Designing an antibody against ferrous iron transport protein A

An isoleucine on a loop of bacterial ferrous iron transport protein A stands at the centre of this site. In the starting antibody Fv, heavy-chain side chains gather around it, while the light chain meets the glycine and leucine that follow it.

Target sequence: MENEAGEKRMPLTRLPEKKRAKVVEITGGAHLRDKLMGMGVYAGRELLKLSCIGLRGPVVVKTGRSVVAIGYGMAGKITVEAL

Starting design: VH: QVQLQQSGPRLVRPSQTLSLTCAISGDSSSDGFLLVSWIRQSPSRGLEWLGRTISHFPGANDYAVSVKSRITVNPDTSRNQFTLQLNSVTPEDTALYYCAREENVGRKLFLEYWGQGTLVTVSS VL: QSALTQPASVSGSPGQSITISCTGTSSDGGRLLGVSWYQQHPDKAPKVLLYDVSKRPSGVSSRFSGSKSGNTASLTISGLQAEDQADYHCSSQLINNRLVFGGGTKLTVL

Residues are numbered sequentially along each chain, without an antibody numbering scheme. Every structure and binding outcome here is computed, and none has been checked by experiment. Each trial alters the template, meaning the best design so far, and is compared with it.

1. What does heavy-chain D31->E, a longer acid in CDR-H1, do? Prediction: binding is unchanged. Both acids form a salt bridge with target K18, so the extra reach seems to add little here. The starting design remains the template.

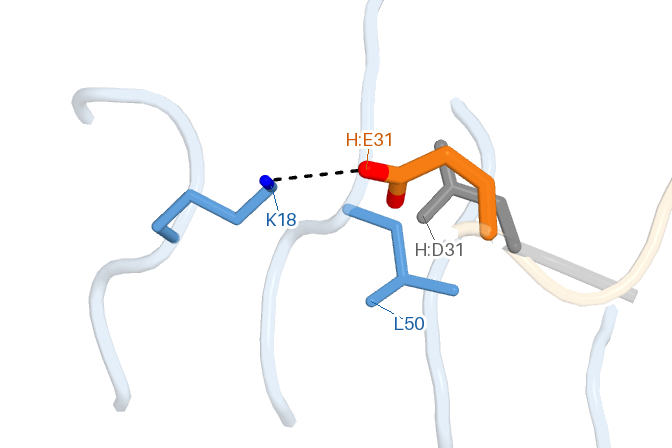
Heavy-chain D31->E, with the old side chain in gray, the new one in orange, and target K18 and L50 in blue. Dashes in these pictures mark polar contacts in a single prediction; the discussion ignores those that don't recur across predictions.

2. What if the charge is reversed, with heavy-chain D31->K? Prediction: the computed effect is neutral, and the template stays. The salt bridge to target K18 disappears, and the lysine only grazes target L50. This suggests that the ion pair contributes little in the starting design, as is common when water competes for surface charges.

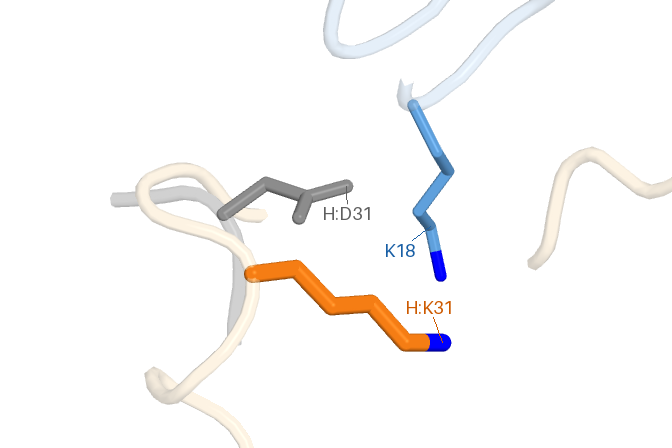
Heavy-chain D31->K beside target K18.

3. How do heavy-chain F57->W in CDR-H2 and K108->F in CDR-H3 fare together? Prediction: binding stays about level, so neither is kept. Tryptophan lies against target strand residues V67, V68 and A69, just as phenylalanine does, and finds no new partner. At heavy-chain position 108, a faint contact with target L55 gives way to no lasting contact.

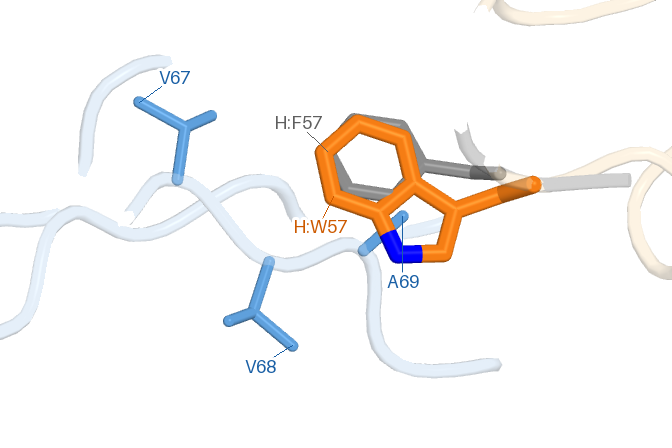
Heavy-chain F57->W with target V67, V68 and A69.

4. What follows from heavy-chain L35->F in CDR-H1? Prediction: binding is reduced, and leucine stays. Leucine rests against target I53, whereas the phenylalanine variant cannot be placed reliably. A rigid, larger ring may crowd this spot, but the uncertain structure cannot confirm that.

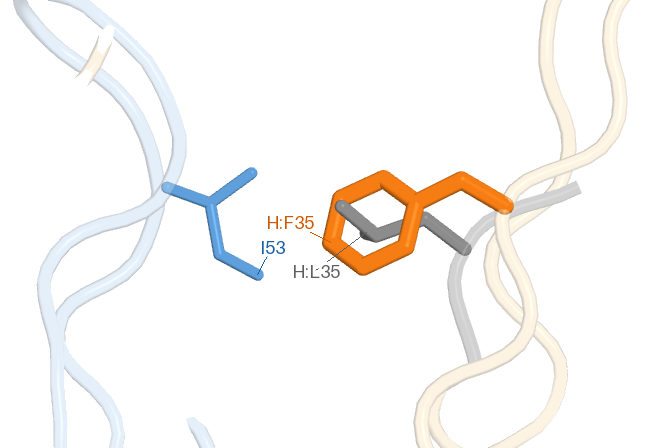
Heavy-chain L35->F next to target I53.

5. What happens with light-chain N97->Y in CDR-L3? Prediction: binding is unchanged, as is the template. Asparagine hydrogen-bonds to the backbone of target I53 and L55 and touches G54. Tyrosine instead lies against target I53, G57 and P58, so the new packing may roughly repay the lost hydrogen bonds.

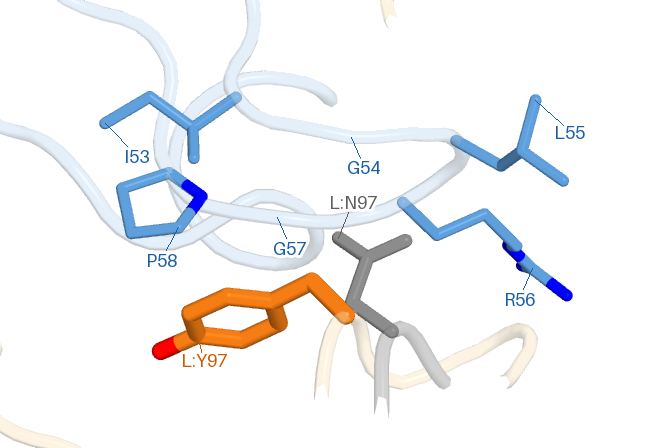
Light-chain N97->Y along the target loop from I53 to P58.

6. What is the effect of heavy-chain I54->V, which trims one carbon from CDR-H2? Prediction: binding is much the same, and isoleucine is retained. Isoleucine contacts target I53 and P58, while valine only brushes I53. Heavy-chain N104 also loses its hydrogen bond to target S51, so these contacts appear dispensable in this template.

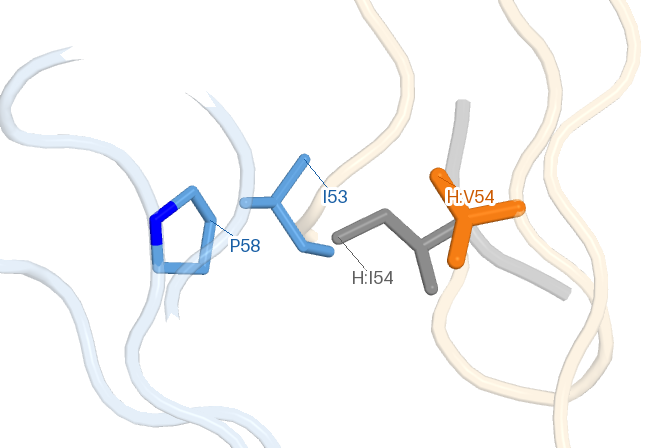
Heavy-chain I54->V with target I53 and P58.

7. What comes of pairing heavy-chain P58->L in CDR-H2 with light-chain L94->G in CDR-L3? Prediction: binding is improved, and both enter the template. Proline has no stable contact, but leucine settles against target helix residues K35, L36, M39 and M74, and its backbone hydrogen-bonds to that of target A69 and G71. Leucine suits this largely nonpolar patch and has the backbone NH that proline lacks. Light-chain position 94 skims target L55 before and after. Since the substitutions arrive together, neither can claim the gain alone.

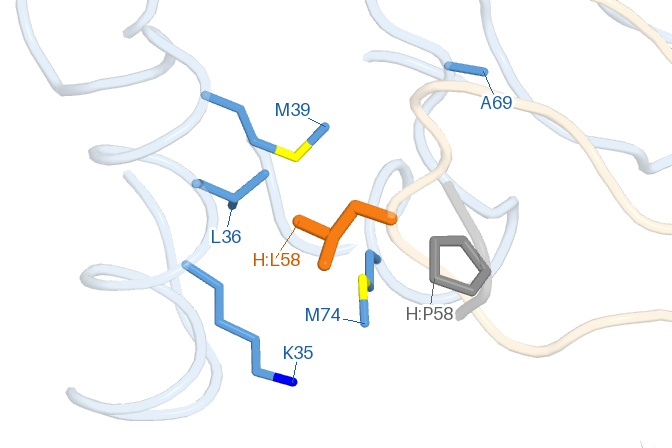
Heavy-chain P58->L with target K35, L36, M39, A69 and M74, the old binder overlaid on the new pose.

8. What if heavy-chain L58->P restores the proline, alongside heavy-chain R107->K in CDR-H3? Prediction: binding is unchanged, and the template stands. Proline gives up the helix contacts and backbone bonds, and lysine keeps arginine's contact with target G54 but not C52. Heavy-chain F33 gains target L50, while light-chain N97 loses its bond to target I53. The contacts do not explain why so much loss costs so little.

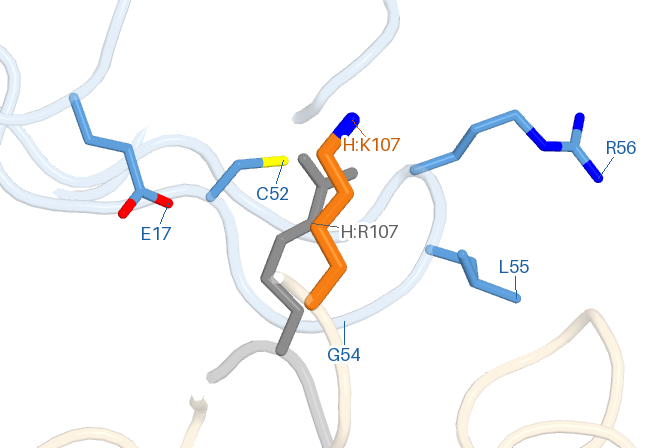
Heavy-chain R107->K near target E17, C52, G54, L55 and R56.

9. How does heavy-chain L58->T fare alone? Prediction: the effect is neutral, so leucine remains. The smaller, polar threonine holds none of leucine's contacts. Heavy-chain F33 again picks up target L50, and light-chain L33 loses its packing against target L55. Leucine's extensive contacts therefore seem unnecessary for this template's predicted binding.

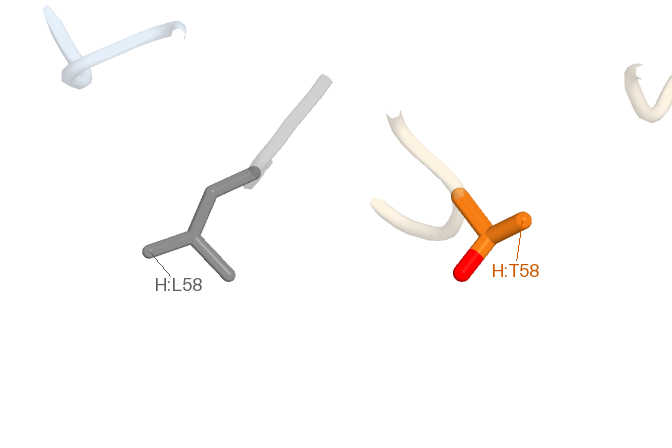
Heavy-chain L58->T, with the old binder overlaid on the new pose and no target residue near enough to draw.

10. What do heavy-chain H56->Y in CDR-H2 and light-chain L33->D in CDR-L1 do? Prediction: binding holds steady, and neither is adopted. Tyrosine keeps histidine's hydrogen bond to target A69, understandably for a bond between backbones. Aspartate scarcely reaches target L55, which leucine packs against, but heavy-chain I54 gains contact with target I53 and A69, perhaps compensating.

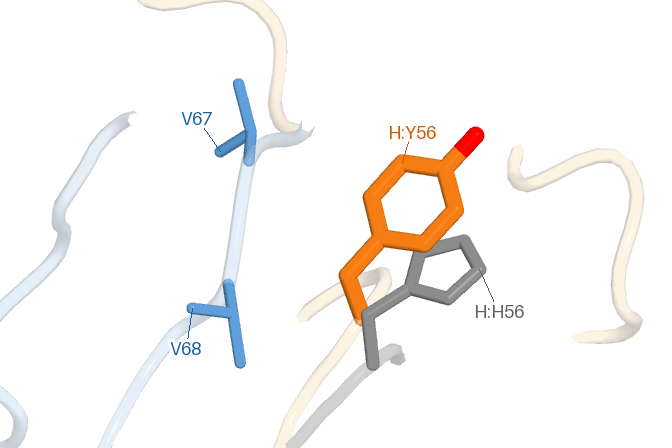
Heavy-chain H56->Y beside target V67 and V68.

11. What happens when heavy-chain D31->E and F33->Y are combined in CDR-H1? Prediction: the effect is positive, and this design becomes the template. Aspartate here only skims target L50 and V67, whereas glutamate forms a salt bridge with target K18, leans on L50 and hydrogen-bonds to S51. Tyrosine preserves the ring's contacts with target I53 and V60, and heavy-chain I54 gains target I53. Glutamate's reach may matter now, but it is neutral in trial 1 and tyrosine is not tested alone, so the credit stays with the pair.

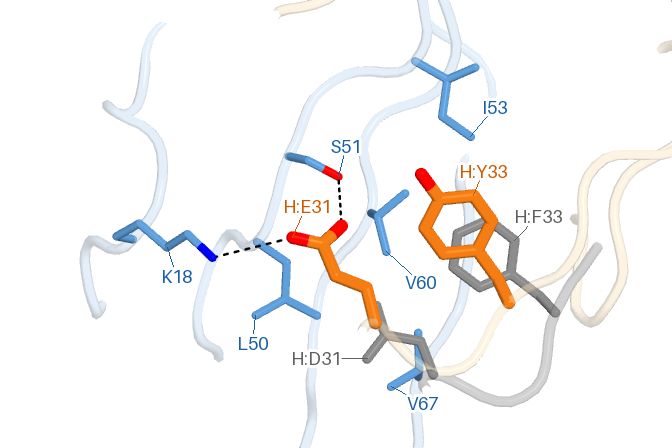
Heavy-chain F33->Y and D31->E with target K18, L50, S51, I53, V60 and V67.

12. How does the design respond to heavy-chain N104->V and L109->K in CDR-H3? Prediction: binding is reduced, and both are dropped. Valine still touches target I53, but its side chain cannot make asparagine's hydrogen bonds to the backbone of target C52 and G54. Lysine replaces leucine's packing against target G54 with glancing contacts at I53 and G54. Either loss could be responsible, even though heavy-chain I54 gains target A69.

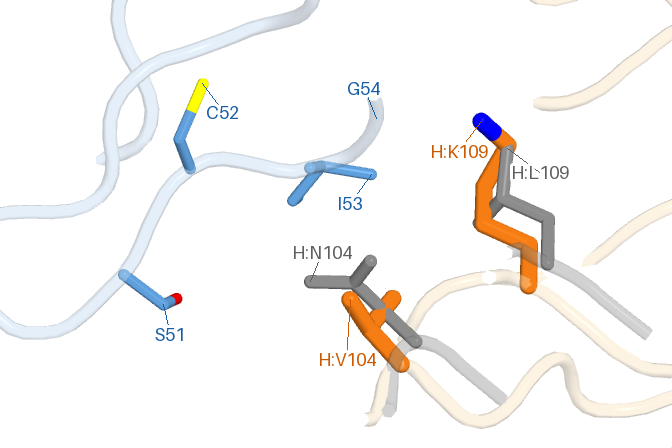
Heavy-chain N104->V and L109->K with target S51, C52, I53 and G54.

13. What about heavy-chain N104->M together with light-chain N97->I? Prediction: the effect is strongly negative, and both asparagines stay. Methionine contacts target I53 and isoleucine contacts I53 and G54, but the hydrogen bonds to the target backbone at C52, G54 and L55 vanish. Heavy-chain E31 also loses its links to target K18 and S51, and target I53 exchanges heavy-chain I54 for heavy-chain L109. Covering polar backbone without giving it bonding partners is a plausible cause.

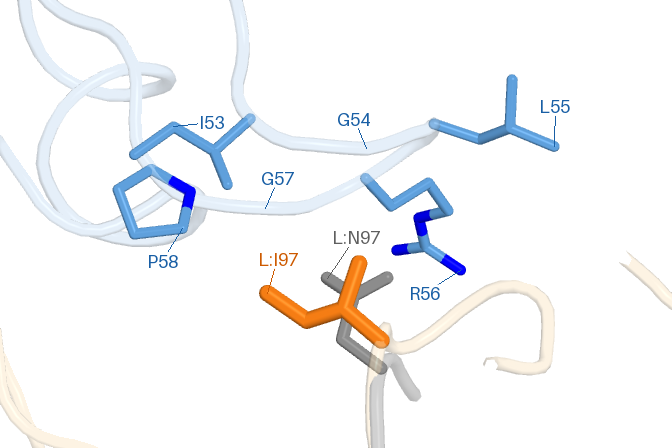
Light-chain N97->I beside the target loop from I53 to P58.

14. What results from heavy-chain L34->E in CDR-H1 plus heavy-chain L58->T? Prediction: binding is greatly reduced, so the template is kept. Neither residue at heavy-chain position 34 has a stable target contact, and threonine again sheds leucine's contacts. Heavy-chain H56 loses its bond to target A69, heavy-chain F57 leaves target P58, and target S51 switches its hydrogen bond from heavy-chain E31 to Y33. Because threonine is tolerated in trial 9, the new charge may be disturbing CDR-H1, although the templates differ.

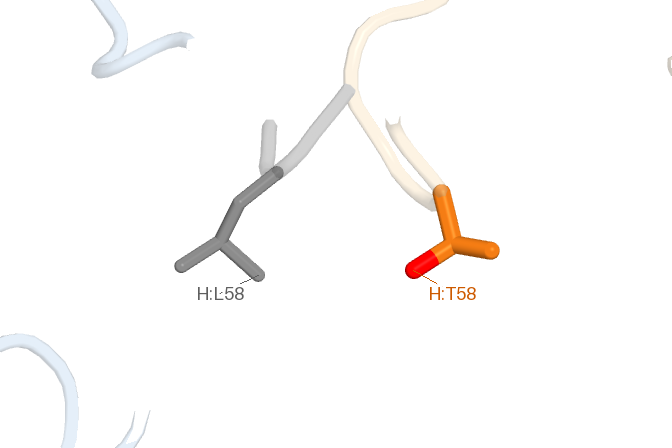
Heavy-chain L58->T, the old binder superimposed on the new pose, with no target residue in drawing range.

15. Where do heavy-chain R107->G and L109->S, two smaller residues in CDR-H3, lead? Prediction: the effect is negative, and neither is carried forward. Arginine's salt bridge to target E17 and packing against C52 and G54 give way to a backbone hydrogen bond with G54. Serine loses leucine's contact with target G54 and only brushes I53, while heavy-chain E31 loses its bond to target S51. New contacts from heavy-chain Y33 to target V67 and heavy-chain I54 to target A69 apparently fail to compensate.

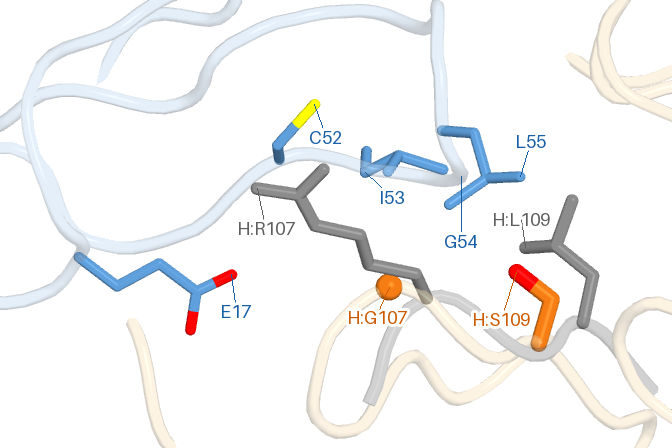
Heavy-chain R107->G and L109->S with target E17 and C52 through L55.

16. What does heavy-chain A60->N in CDR-H2 bring? Prediction: binding is improved, and asparagine joins the template. Neither residue contacts the target consistently. Heavy-chain I54 gains target A69, and heavy-chain F57 loses target G71. The loop may settle differently, but the contacts offer no clear explanation.

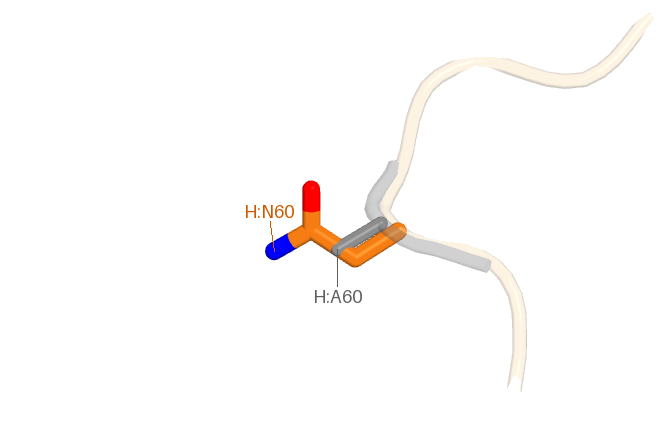
Heavy-chain A60->N, with no target residue close enough to show.

17. What happens with heavy-chain F57->A and L58->D? Prediction: binding is reduced, and the template stays. Phenylalanine rests on target P58 and A69, while alanine hardly reaches A69. Aspartate keeps none of leucine's helix contacts or backbone bonds. Heavy-chain I54 loses target I53 and heavy-chain H56 its bond to target A69, although heavy-chain N60 gains target P58 and heavy-chain Y33 takes over E31's bond to target S51. CDR-H2 seems to loosen, but the two substitutions cannot be separated.

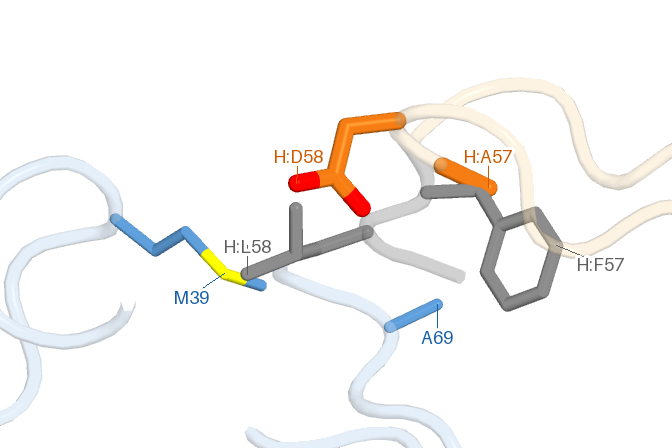
Heavy-chain L58->D and F57->A with target M39 and A69, the old binder overlaid on the new pose.

The best design comes from trial 16 and carries heavy-chain D31->E, F33->Y, P58->L and A60->N with light-chain L94->G. Its predicted binding is greatly improved over the start, and its interface is modelled with confidence.

Final design: VH: QVQLQQSGPRLVRPSQTLSLTCAISGDSSSEGYLLVSWIRQSPSRGLEWLGRTISHFLGNNDYAVSVKSRITVNPDTSRNQFTLQLNSVTPEDTALYYCAREENVGRKLFLEYWGQGTLVTVSS VL: QSALTQPASVSGSPGQSITISCTGTSSDGGRLLGVSWYQQHPDKAPKVLLYDVSKRPSGVSSRFSGSKSGNTASLTISGLQAEDQADYHCSSQGINNRLVFGGGTKLTVL

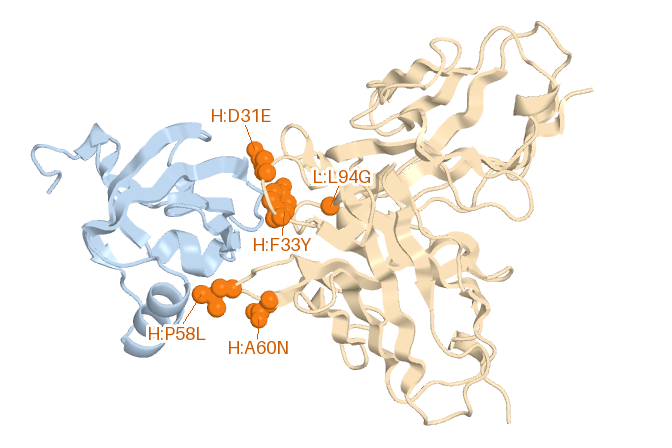
The final complex, with the target in pale blue, the binder in pale orange, and side chains that differ from the start as orange spheres.

The predictions favor a binder that surrounds target I53 with nonpolar surface while offering hydrogen bonds to the neighbouring backbone. Heavy-chain Y33, L35 and I54 supply that surface, with heavy-chain L109 on target G54 and light-chain L33 on target L55. The amides of heavy-chain N104 and light-chain N97 supply the bonds, though tyrosine is tolerated at the latter. Complementary charges complete this region, with heavy-chain E31 facing target K18 and heavy-chain R107 facing target E17.

In CDR-H2, the favored design pairs its backbone with target A69 and G71, keeps an aromatic ring at heavy-chain position 57, and has asparagine at position 60. Heavy-chain L58 covers the helical patch, although it is replaceable in an earlier template.

The predictions disfavor phenylalanine at heavy-chain position 35. On evidence from paired substitutions only, they also argue against aliphatic replacements for the backbone-binding asparagines, shrinking heavy-chain R107 and L109 together, and acids at heavy-chain positions 34 and 58.